# Shaping a nanobody against a CENP-V/GFA domain protein

A phenylalanine sits among prolines in a loop near the C-terminus of the target, a CENP-V/GFA domain-containing protein from a Gammaproteobacteria bacterium. The starting binder, a nanobody, gathers several side chains around this ring.

Target sequence: MADQVQGRCLCGAVTFETDAVPTAQILCYCSDCQSVSGGPAYAAYLVPLANVALLSGEVSAFTVTAESGRQNTRKFCTQCGSRVWAEIPELSMASVSGFALPRGHFRPEGLHRAGNAPDWCVLDERLPAFPPEA

Starting nanobody: QVQLVESGGGLVQAGGSLRLSCAASGFTNGFNFLYWYRQAPGKEREWVAAIIMIDDDTEYADSVKGRFTISRDNAKNTVYLQMNSLKPEDTAVYYCYVYQNGHYWGQGTQVTVSA

Predicted starting complex, target first:
């Protein structure tokens, strides 16, 4: 069994647990992620869907169907609105909000769609990007 | 331990096709991104194509878009680069590259396209 890490929403009403070692950790700059986060990127902590367990509190959901046909269901706290994770059942993956996890736990490994970053945003050039940018 | 091995390079006439393979081994937890790069003599190494392993999303450099296709075998840690309508300008050593807690490059495979 992999070790677990516990996460929470802003107000603390929602708590959950997931893998302490993620499948991937990505800063995603796509337009949906920008809309959801209200910033230039979303901190995506990717784990198997089966490995996200709600421990307390209530979440609400919002589902987008991508052009590929894949469902993406974003979960958020009903009290404070904080995003806690998103579910992509067709890939058996969840994208946990990296900043719902303990401080310092999220450490990005790559940049997704970094070409959508605003020109005032400084990117970490040490990280690989998909796609690679000039 | 961790290895990337390219194969499938060779000599081909302009307009021809080749399929390159990149066999990845030693990645105990898998990897998320795989990139193809190429380097022609006297030039800087340049990106060609990339794939995300989670959903098989792909991207291509403008110079190869429509002619090259990246894909993979889900049963194996092998990624392919199908190169069609080859031009002399595609002549280069082709490298696969993975970042997973470090930078891993293959040793490369030579592709030569004759006029």
């Amino acid at each position: 069994m992999a070790d677990q890490v516990q996460g929470r929403c802003l107000c603390g009403a929602v708590t959950f647990e997931t893998d302490a070692v993620p499948t991937a950790q990505i800063l995603c700059y796509c337009s949906d992620c920008q809309s959801v986060s209200g910033g230039p990127a979303y901190a995506a902590y990717l784990v198997p869907l089966a490995n996200v367990a709600l421990l307390s509190g209530e979440v609400s959901a919002f589902t987008v169907t991508a052009e590929s046909g894949r469902q993406n269901t974003r979960k958020f706290c009903t009290q404070c609105g904080s995003r806690v994770w998103a579910e992509i059942p067709e890939l058996s993956m969840a994208s946990v909000s990296g900043f719902a996890l303990p401080r310092g736990h999220f450490r990005p490994e790559g940049l997704h769609r970094a070409g959508n970053a605003p020109d005032w945003c400084v990117l970490d050039e040490r990280l690989p990007a998909f796609p690679p940018e000039a | 331990q961790v290895q990337l091995v390219e194969s499938g390079g060779g000599l081909v006439q302009a307009g021809g096709s080749l399929r390159l393979s990149c066999a990845a081994s030693g990645f105990t937890n898998g990897f998320n991104f795989l990139y193809w790069y190429r380097q022609a003599p006297g030039k800087e190494r340049e990106w060609v194509a990339a794939i995300i392993m989670i959903d098989d999303d792909t991207e291509y450099a403008d110079s190869v878009k429509g002619r090259f296709t990246i894909s993979r075998d889900n049963a194996k840690n092998t990624v392919y680069l199908q190169m069609n309508s080859l031009k002399p300008e595609d002549t280069a050593v082709y490298y696969c590259y993975v970042y997973q807690n470090g930078h891993y490059w293959g040793q490369g495979t030579q592709v030569t396209v004759s006029a």

Every structure and binding effect here comes from computer prediction, with nothing measured. Numbering runs sequentially along each chain and follows no antibody scheme.

The phenylalanine is the target's Phe130, in a stretch running from Glu125 to Pro132. The site also includes Glu109 to Arg113 and a largely hydrophobic patch around Ile26 and Leu46. Each trial makes one swap in the template, meaning the best design so far, and is compared with it.

## 1. Asp57 to Glu

The binder's Asp57, in CDR2, forms a salt bridge with the target's Arg113 and rests against Phe130. Changing it to Glu makes predicted binding stronger, and this design becomes the template.

Glu57 keeps both interactions and adds a hydrogen bond to the target's His112. The extra methylene probably lets the same charge reach both partners. The gain comes even though the binder's Asp55 loses its salt bridge with the target's Arg70 in this model.

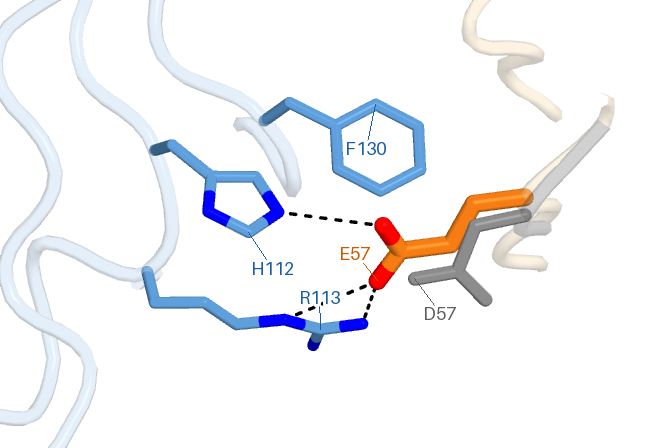
Asp57 to Glu, with the old side chain in gray, the new one in orange and the target's His112, Arg113 and Phe130 in blue. Only one of the repeated predictions is pictured each time, with dashes for its possible hydrogen bonds; only those that persist from model to model count as bonds in the text.

## 2. Tyr99 to Lys

In CDR3, the binder's Tyr99 lies against the target's Glu109, Leu127 and Pro128. With Lys here, predicted binding is much stronger, and the swap is carried forward.

Lys99 still touches Leu127 and Pro128, now also runs along Arg126, and hydrogen-bonds to the backbone of Glu125. Lysine seems to suit this loop because its flexible carbon chain can follow the surface while its amine reaches a backbone carbonyl. Nearby, the binder's Asn32 gains a hydrogen bond to the target's Glu109.

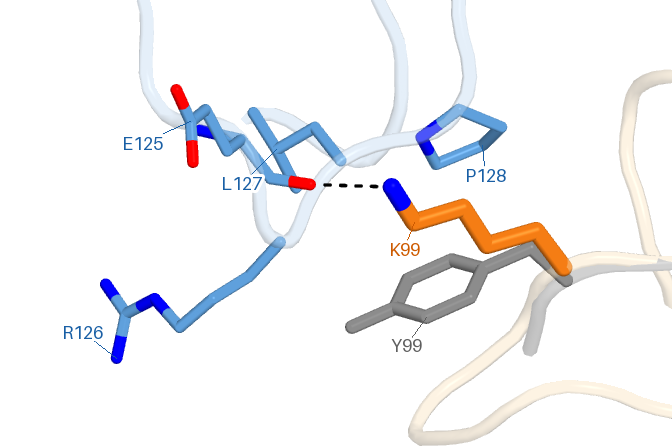
Tyr99 to Lys beside the target's Glu125, Arg126, Leu127 and Pro128, with the old binder overlaid on the new pose.

## 3. Lys99 to Phe

Phe now replaces the binder's Lys99, which follows the target's loop from Glu125 to Pro128. Predicted binding becomes far weaker, so Lys stays.

The ring touches Leu127 and Pro128 but loses Arg126 and the bond to Glu125, and the binder's Asn32 lets go of Glu109. Since both Tyr and Phe trail Lys, this position appears to reward reach and a polar tip over aromatic surface.

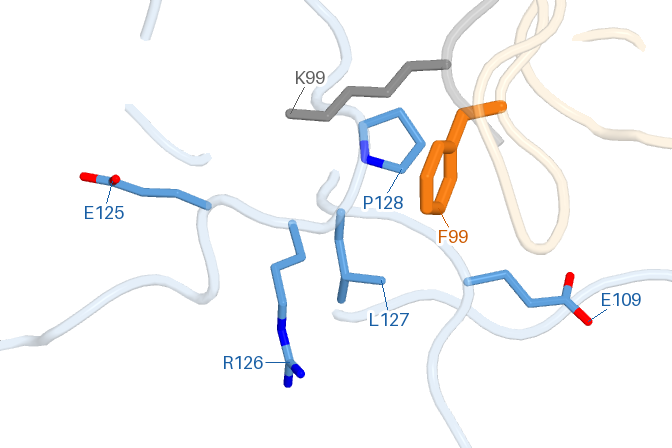
Lys99 to Phe, shown with the target's Glu109, Glu125, Arg126, Leu127 and Pro128.

## 4. Phe33 to Leu

The binder's Phe33, in CDR1, nestles among the target's Ile26, Gly110, Leu111, Pro128, Ala129 and Phe130. Leu in its place gives much weaker predicted binding, and the template is unchanged.

No dependable binding arrangement emerges, so there are no new contacts to inspect. Leucine is hydrophobic too, but it probably cannot fill the space that a flat ring spans between these separate parts of the target.

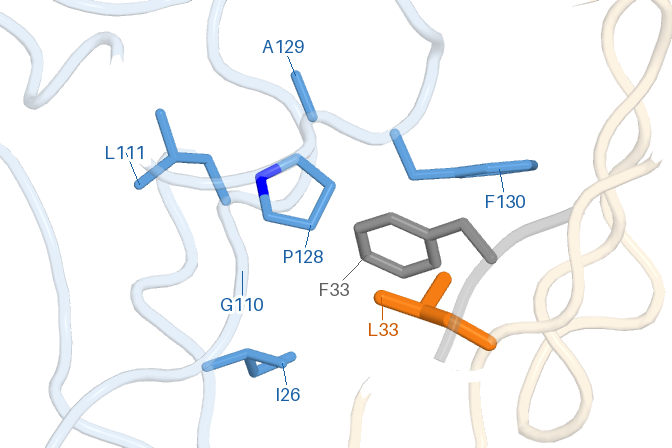
Phe33 to Leu among the target's Ile26, Gly110, Leu111, Pro128, Ala129 and Phe130.

## 5. Ala50 to Met

Ala50, in the binder's CDR2, sets its methyl group against the target's Phe130. Predicted binding is far weaker with Met, and Ala is kept.

Met50 reaches beyond Phe130 to Pro131 and Pro132, but the binder's Phe33 loses touch with Leu111 and its Glu59 sits less closely against Arg113. The larger side chain may wedge the surfaces apart. Touching more of the target does not guarantee a better fit.

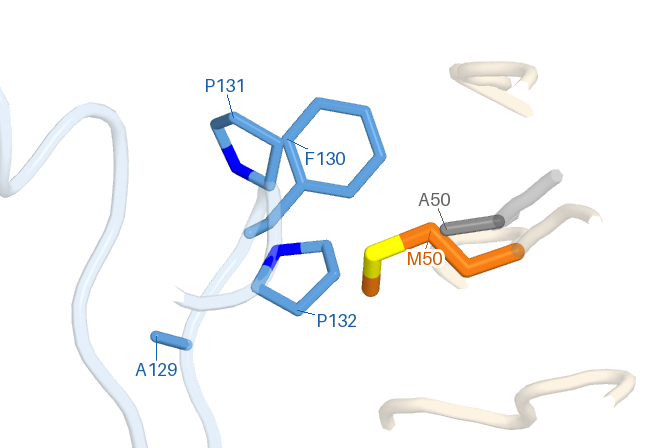
Ala50 to Met next to the target's Ala129, Phe130, Pro131 and Pro132.

## 6. Glu59 to Tyr

The binder's Glu59, in CDR2, makes a salt bridge with the target's Arg113 and lies along Phe130 and Pro131. Tyr leaves predicted binding much weaker and is not adopted.

The nanobody can no longer be placed with confidence. Losing the charge that pairs with Arg113 is a plausible cause, though the ring's bulk could also contribute, and this swap cannot separate the two.

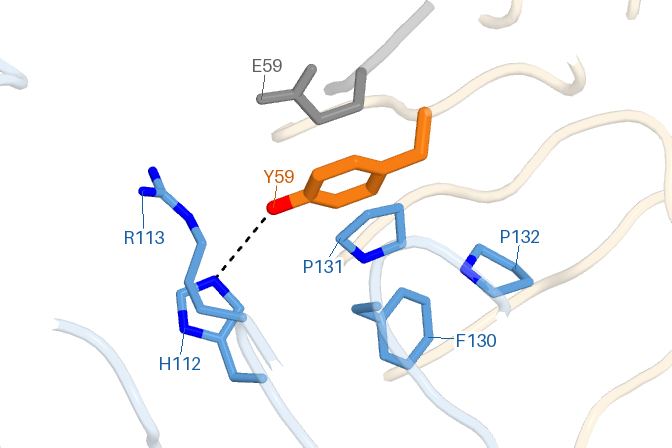
Glu59 to Tyr near the target's His112, Arg113, Phe130, Pro131 and Pro132.

## 7. Ile54 to Leu

Ile54, in the binder's CDR2, meets the target's Thr23, Leu46 and Met93. With Leu, predicted binding is essentially unchanged, and the template keeps Ile.

Leu54 holds on to Leu46 and Met93 while giving up Thr23. The two isomers offer similar hydrophobic bulk, and this patch seems indifferent to where the side chain branches.

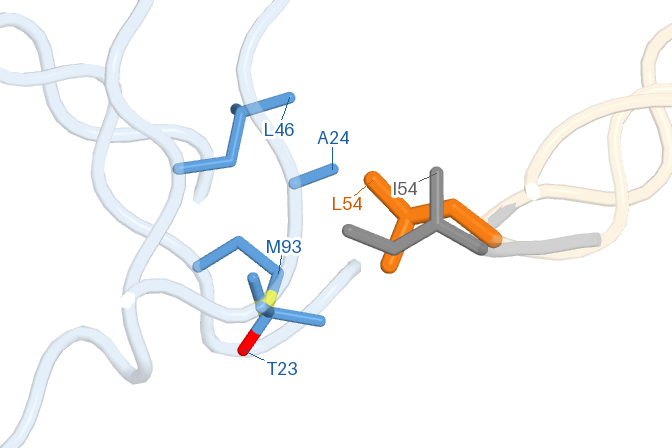
Ile54 to Leu facing the target's Thr23, Ala24, Leu46 and Met93.

## 8. Ile51 to Val

The binder's Ile51, also in CDR2, only grazes the target's Phe130. Shortening it to Val leaves predicted binding about level, so the template stands.

Val51 is just as peripheral. Both residues are hydrophobic and beta-branched, and the missing carbon apparently does little at the interface.

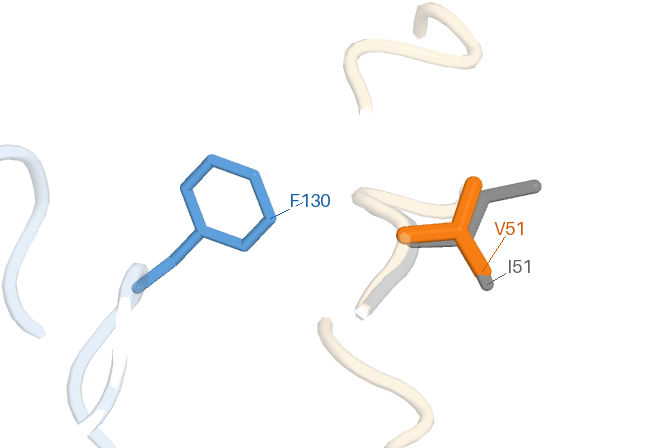
Ile51 to Val, drawn with the target's Phe130.

## 9. Phe33 to Asp

Asp takes the place of the binder's Phe33, the ring that lies between the target's Ile26, Gly110 and Phe130. Much weaker predicted binding follows, and Phe remains.

The prediction yields no trustworthy complex. A short, charged side chain would probably leave a gap, and it would have to shed water to enter largely nonpolar surroundings.

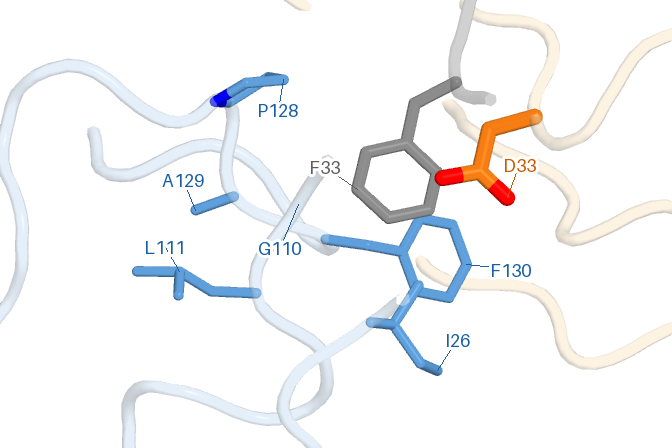
Phe33 to Asp, with the target's Ile26, Gly110, Leu111 and Pro128 to Phe130.

## 10. Phe33 to His

The binder's Phe33, enclosed by the target's Ile26, Gly110, Leu111 and Pro128 to Phe130, is swapped for another aromatic residue, His. Predicted binding is again far weaker, and the swap is dropped.

Here too the position of the nanobody is uncertain. Histidine is smaller and more polar than phenylalanine, which suggests that a flat ring alone does not satisfy this pocket.

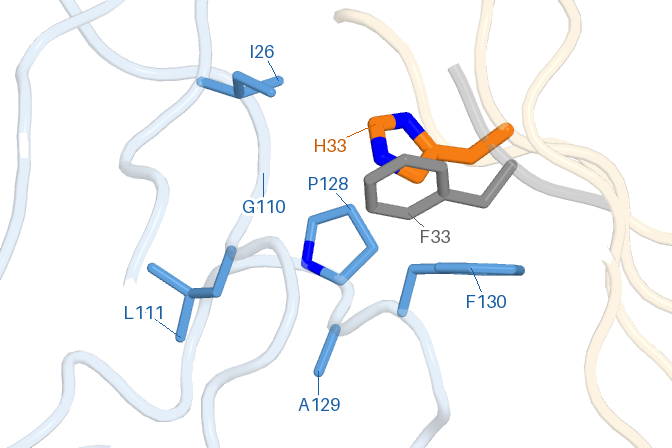
Phe33 to His beside the target's Ile26, Gly110, Leu111 and Pro128 to Phe130.

## 11. Glu57 to Ser

The binder's Glu57 engages the target's His112 and Arg113 and touches Phe130. Ser makes predicted binding far weaker, so Glu is retained.

Ser57 keeps only the contact with Phe130, losing both the hydrogen bond and the salt bridge. Taken with the earlier Asp, this suggests that the position needs both a negative charge and the length to deliver it.

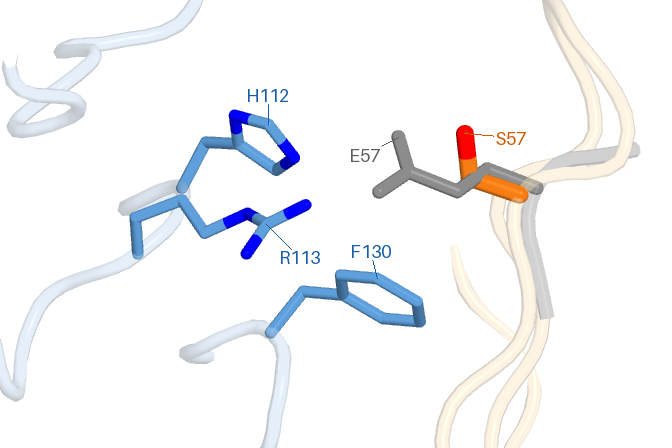
Glu57 to Ser opposite the target's His112, Arg113 and Phe130.

## 12. Ile54 to Phe

Here the binder's Ile54, which touches the target's Thr23, Leu46 and Met93, becomes Phe. Predicted binding is stronger, and Phe54 joins Glu57 and Lys99 in the template.

The ring keeps Leu46 and Met93, leaves Thr23, and extends to Ala24 and Ile26. It probably covers this hydrophobic strand surface more fully than either Ile or Leu can.

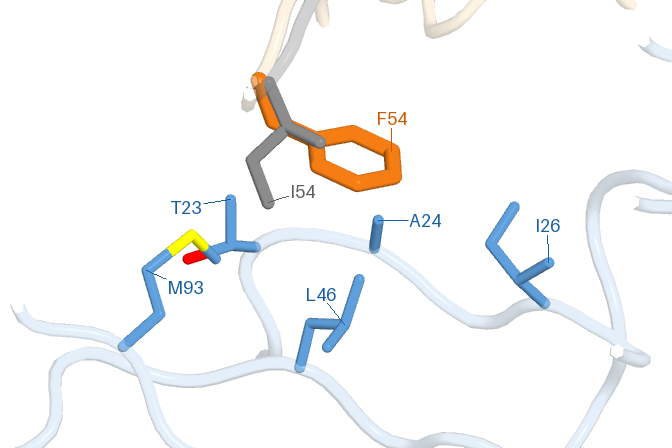
Ile54 to Phe against the target's Thr23, Ala24, Ile26, Leu46 and Met93.

## 13. Ile52 to Leu

Ile52, in the binder's CDR2, leans on the target's Phe130. The swap to Leu gives weaker predicted binding and is set aside.

Leu52 still meets Phe130, so its own contacts do not explain the loss. The binder's Asn32 trades its hydrogen bond with Glu109 for one to the backbone of Thr23, hinting that the altered branching shifts neighboring CDR1.

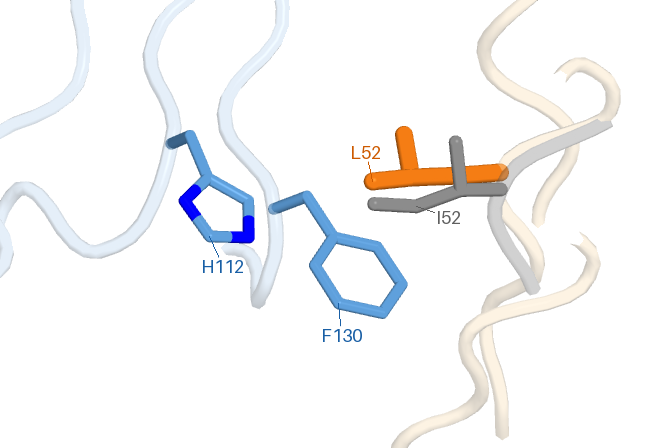
Ile52 to Leu near the target's His112 and Phe130.

## 14. Phe33 to Trp

In the current template, the binder's Phe33 touches the target's Ile26, Gly110, Pro128, Ala129 and Phe130. Enlarging it to Trp makes predicted binding weaker, so Phe stays.

Trp33 occupies the same pocket, gaining Glu109 and losing Ala129. The binder's Asn32 loses its bond to Glu109, and its Phe54 parts from Ile26. A large hydrophobic ring seems able to hold the complex together where Leu, Asp and His do not, but this one probably crowds its neighbors.

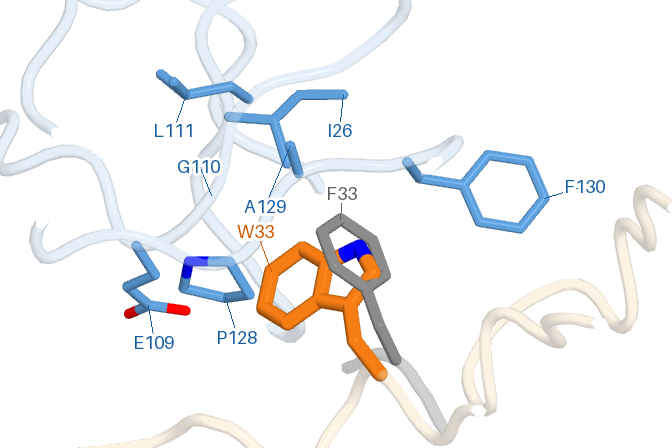
Phe33 to Trp among the target's Ile26, Glu109 to Leu111 and Pro128 to Phe130.

## 15. Phe33 to Asp alongside Phe54

The binder's Phe33 is again changed to Asp, this time with Phe54 sharing its contact with the target's Ile26. Predicted binding is much weaker, and the template is kept.

As before, no reliable placement is found. The added ring at position 54 apparently cannot make up for a small, charged residue in the pocket beside Phe130.

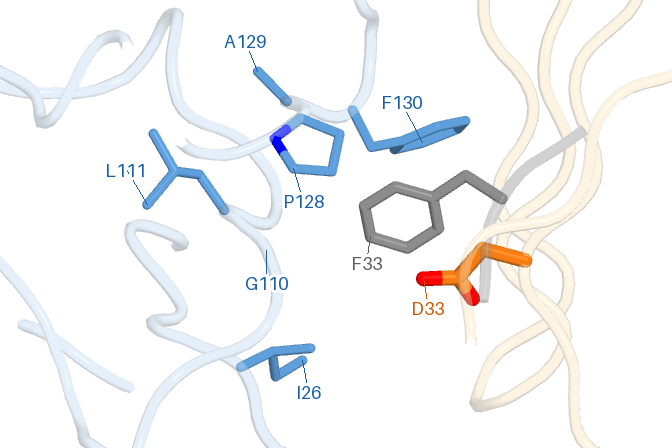
Phe33 to Asp in the Phe54 template, with the target's Ile26, Gly110, Leu111 and Pro128 to Phe130.

## 16. Asp55 to Ser

The binder's Asp55, in CDR2, touches the target's Leu91 and hydrogen-bonds through its own backbone to Arg70. Ser makes no appreciable difference to predicted binding, and Asp is left in place.

Ser55 preserves both interactions. A bond made by the main chain can survive a change of side chain, which probably explains why the charge is dispensable here.

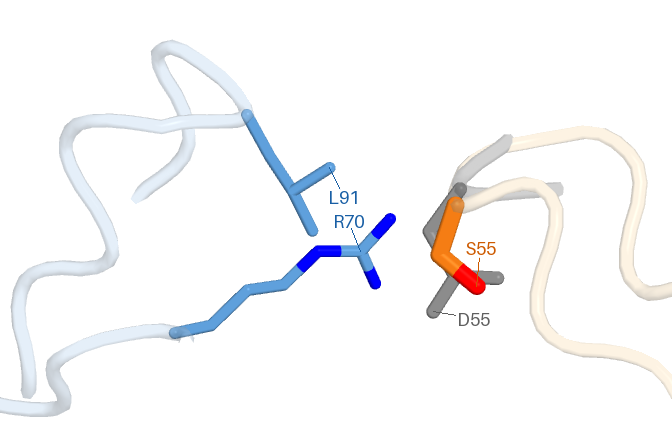
Asp55 to Ser beside the target's Arg70 and Leu91.

## 17. Ile51 to Pro

Pro replaces the binder's Ile51, which has only glancing contact with the target's Phe130. Predicted binding turns far weaker, and Ile stays.

The complex cannot be modelled convincingly. Since Val is tolerated, the likely trouble is in the backbone: proline lacks an amide hydrogen and restricts the chain's angles. It could distort the strand that presents the binder's Ala50 and Ile52 to Phe130.

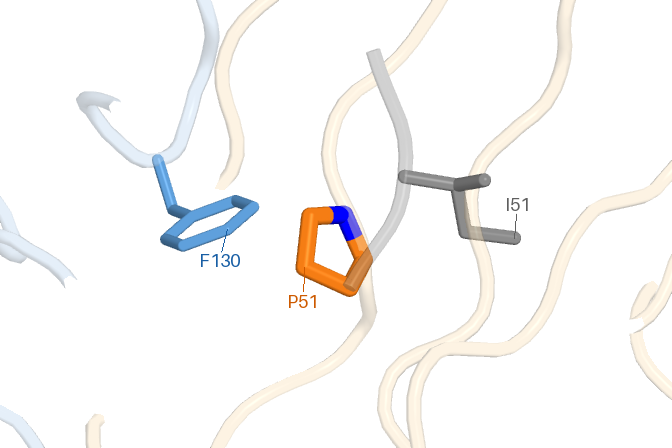
Ile51 to Pro, shown with the target's Phe130.

## 18. Asn32 to Tyr

Asn32, in the binder's CDR1, hydrogen-bonds to the target's Glu109. With Tyr, predicted binding is about the same, and the template keeps Asn.

Tyr32 preserves that bond, adds one to the backbone of Gln25, and lies against Ala24, Ile26, Glu109 and Gly110. Meanwhile the binder's Phe33 loses Ile26. That loss may offset the gains, but the contacts alone do not settle why the outcome is level.

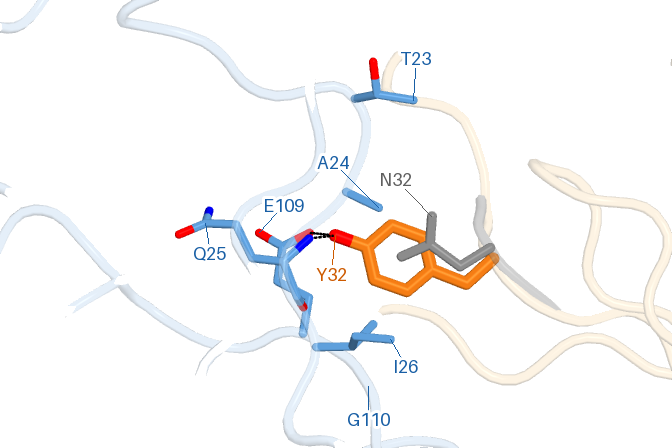
Asn32 to Tyr near the target's Thr23 to Ile26, Glu109 and Gly110.

## What this target wants from a binder

The best design overall is the template from trial 12, carrying Asp57 to Glu, Tyr99 to Lys and Ile54 to Phe. Its predicted binding is far stronger than the starting nanobody's, and its interface is modelled with confidence.

Final nanobody: QVQLVESGGGLVQAGGSLRLSCAASGFTNGFNFLYWYRQAPGKEREWVAAIIMFDDETEYADSVKGRFTISRDNAKNTVYLQMNSLKPEDTAVYYCYVKQNGHYWGQGTQVTVSA

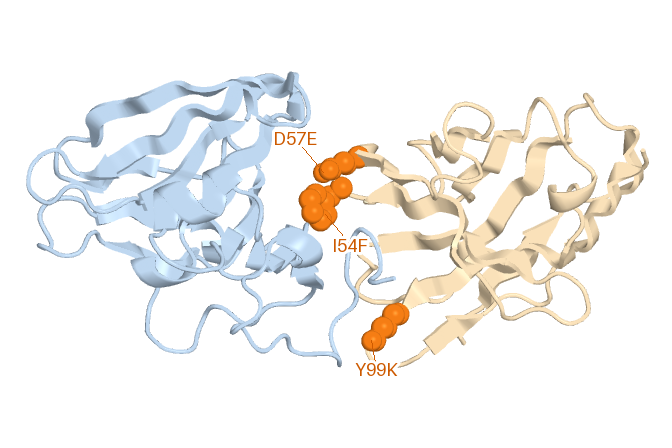
The whole final complex, with the target in pale blue, the binder in pale orange and the side chains that differ from the start as orange spheres.

The predictions favor a close hydrophobic fit around the target's Phe130, with Phe at binder position 33, a small Ala at 50 and Ile at 52. The binder's Tyr35 and Trp47 also contact this loop, though neither is varied. At 54, an aromatic ring is favored for the patch formed by the target's Ala24, Ile26, Leu46 and Met93.

Among the polar contacts, the predictions favor Glu at binder positions 57 and 59, both paired with the target's Arg113, with Glu57 also reaching His112. At 99 they favor Lys, long and flexible enough to find the backbone of the target's Glu125.

Val at 51, Ser at 55 and Tyr at 32 are tolerated without predicted gain. The predictions argue against smaller, more polar or bulkier replacements for Phe33, added bulk at 50, Leu at 52, aromatics at 99, giving up either acid facing Arg113, and proline at 51.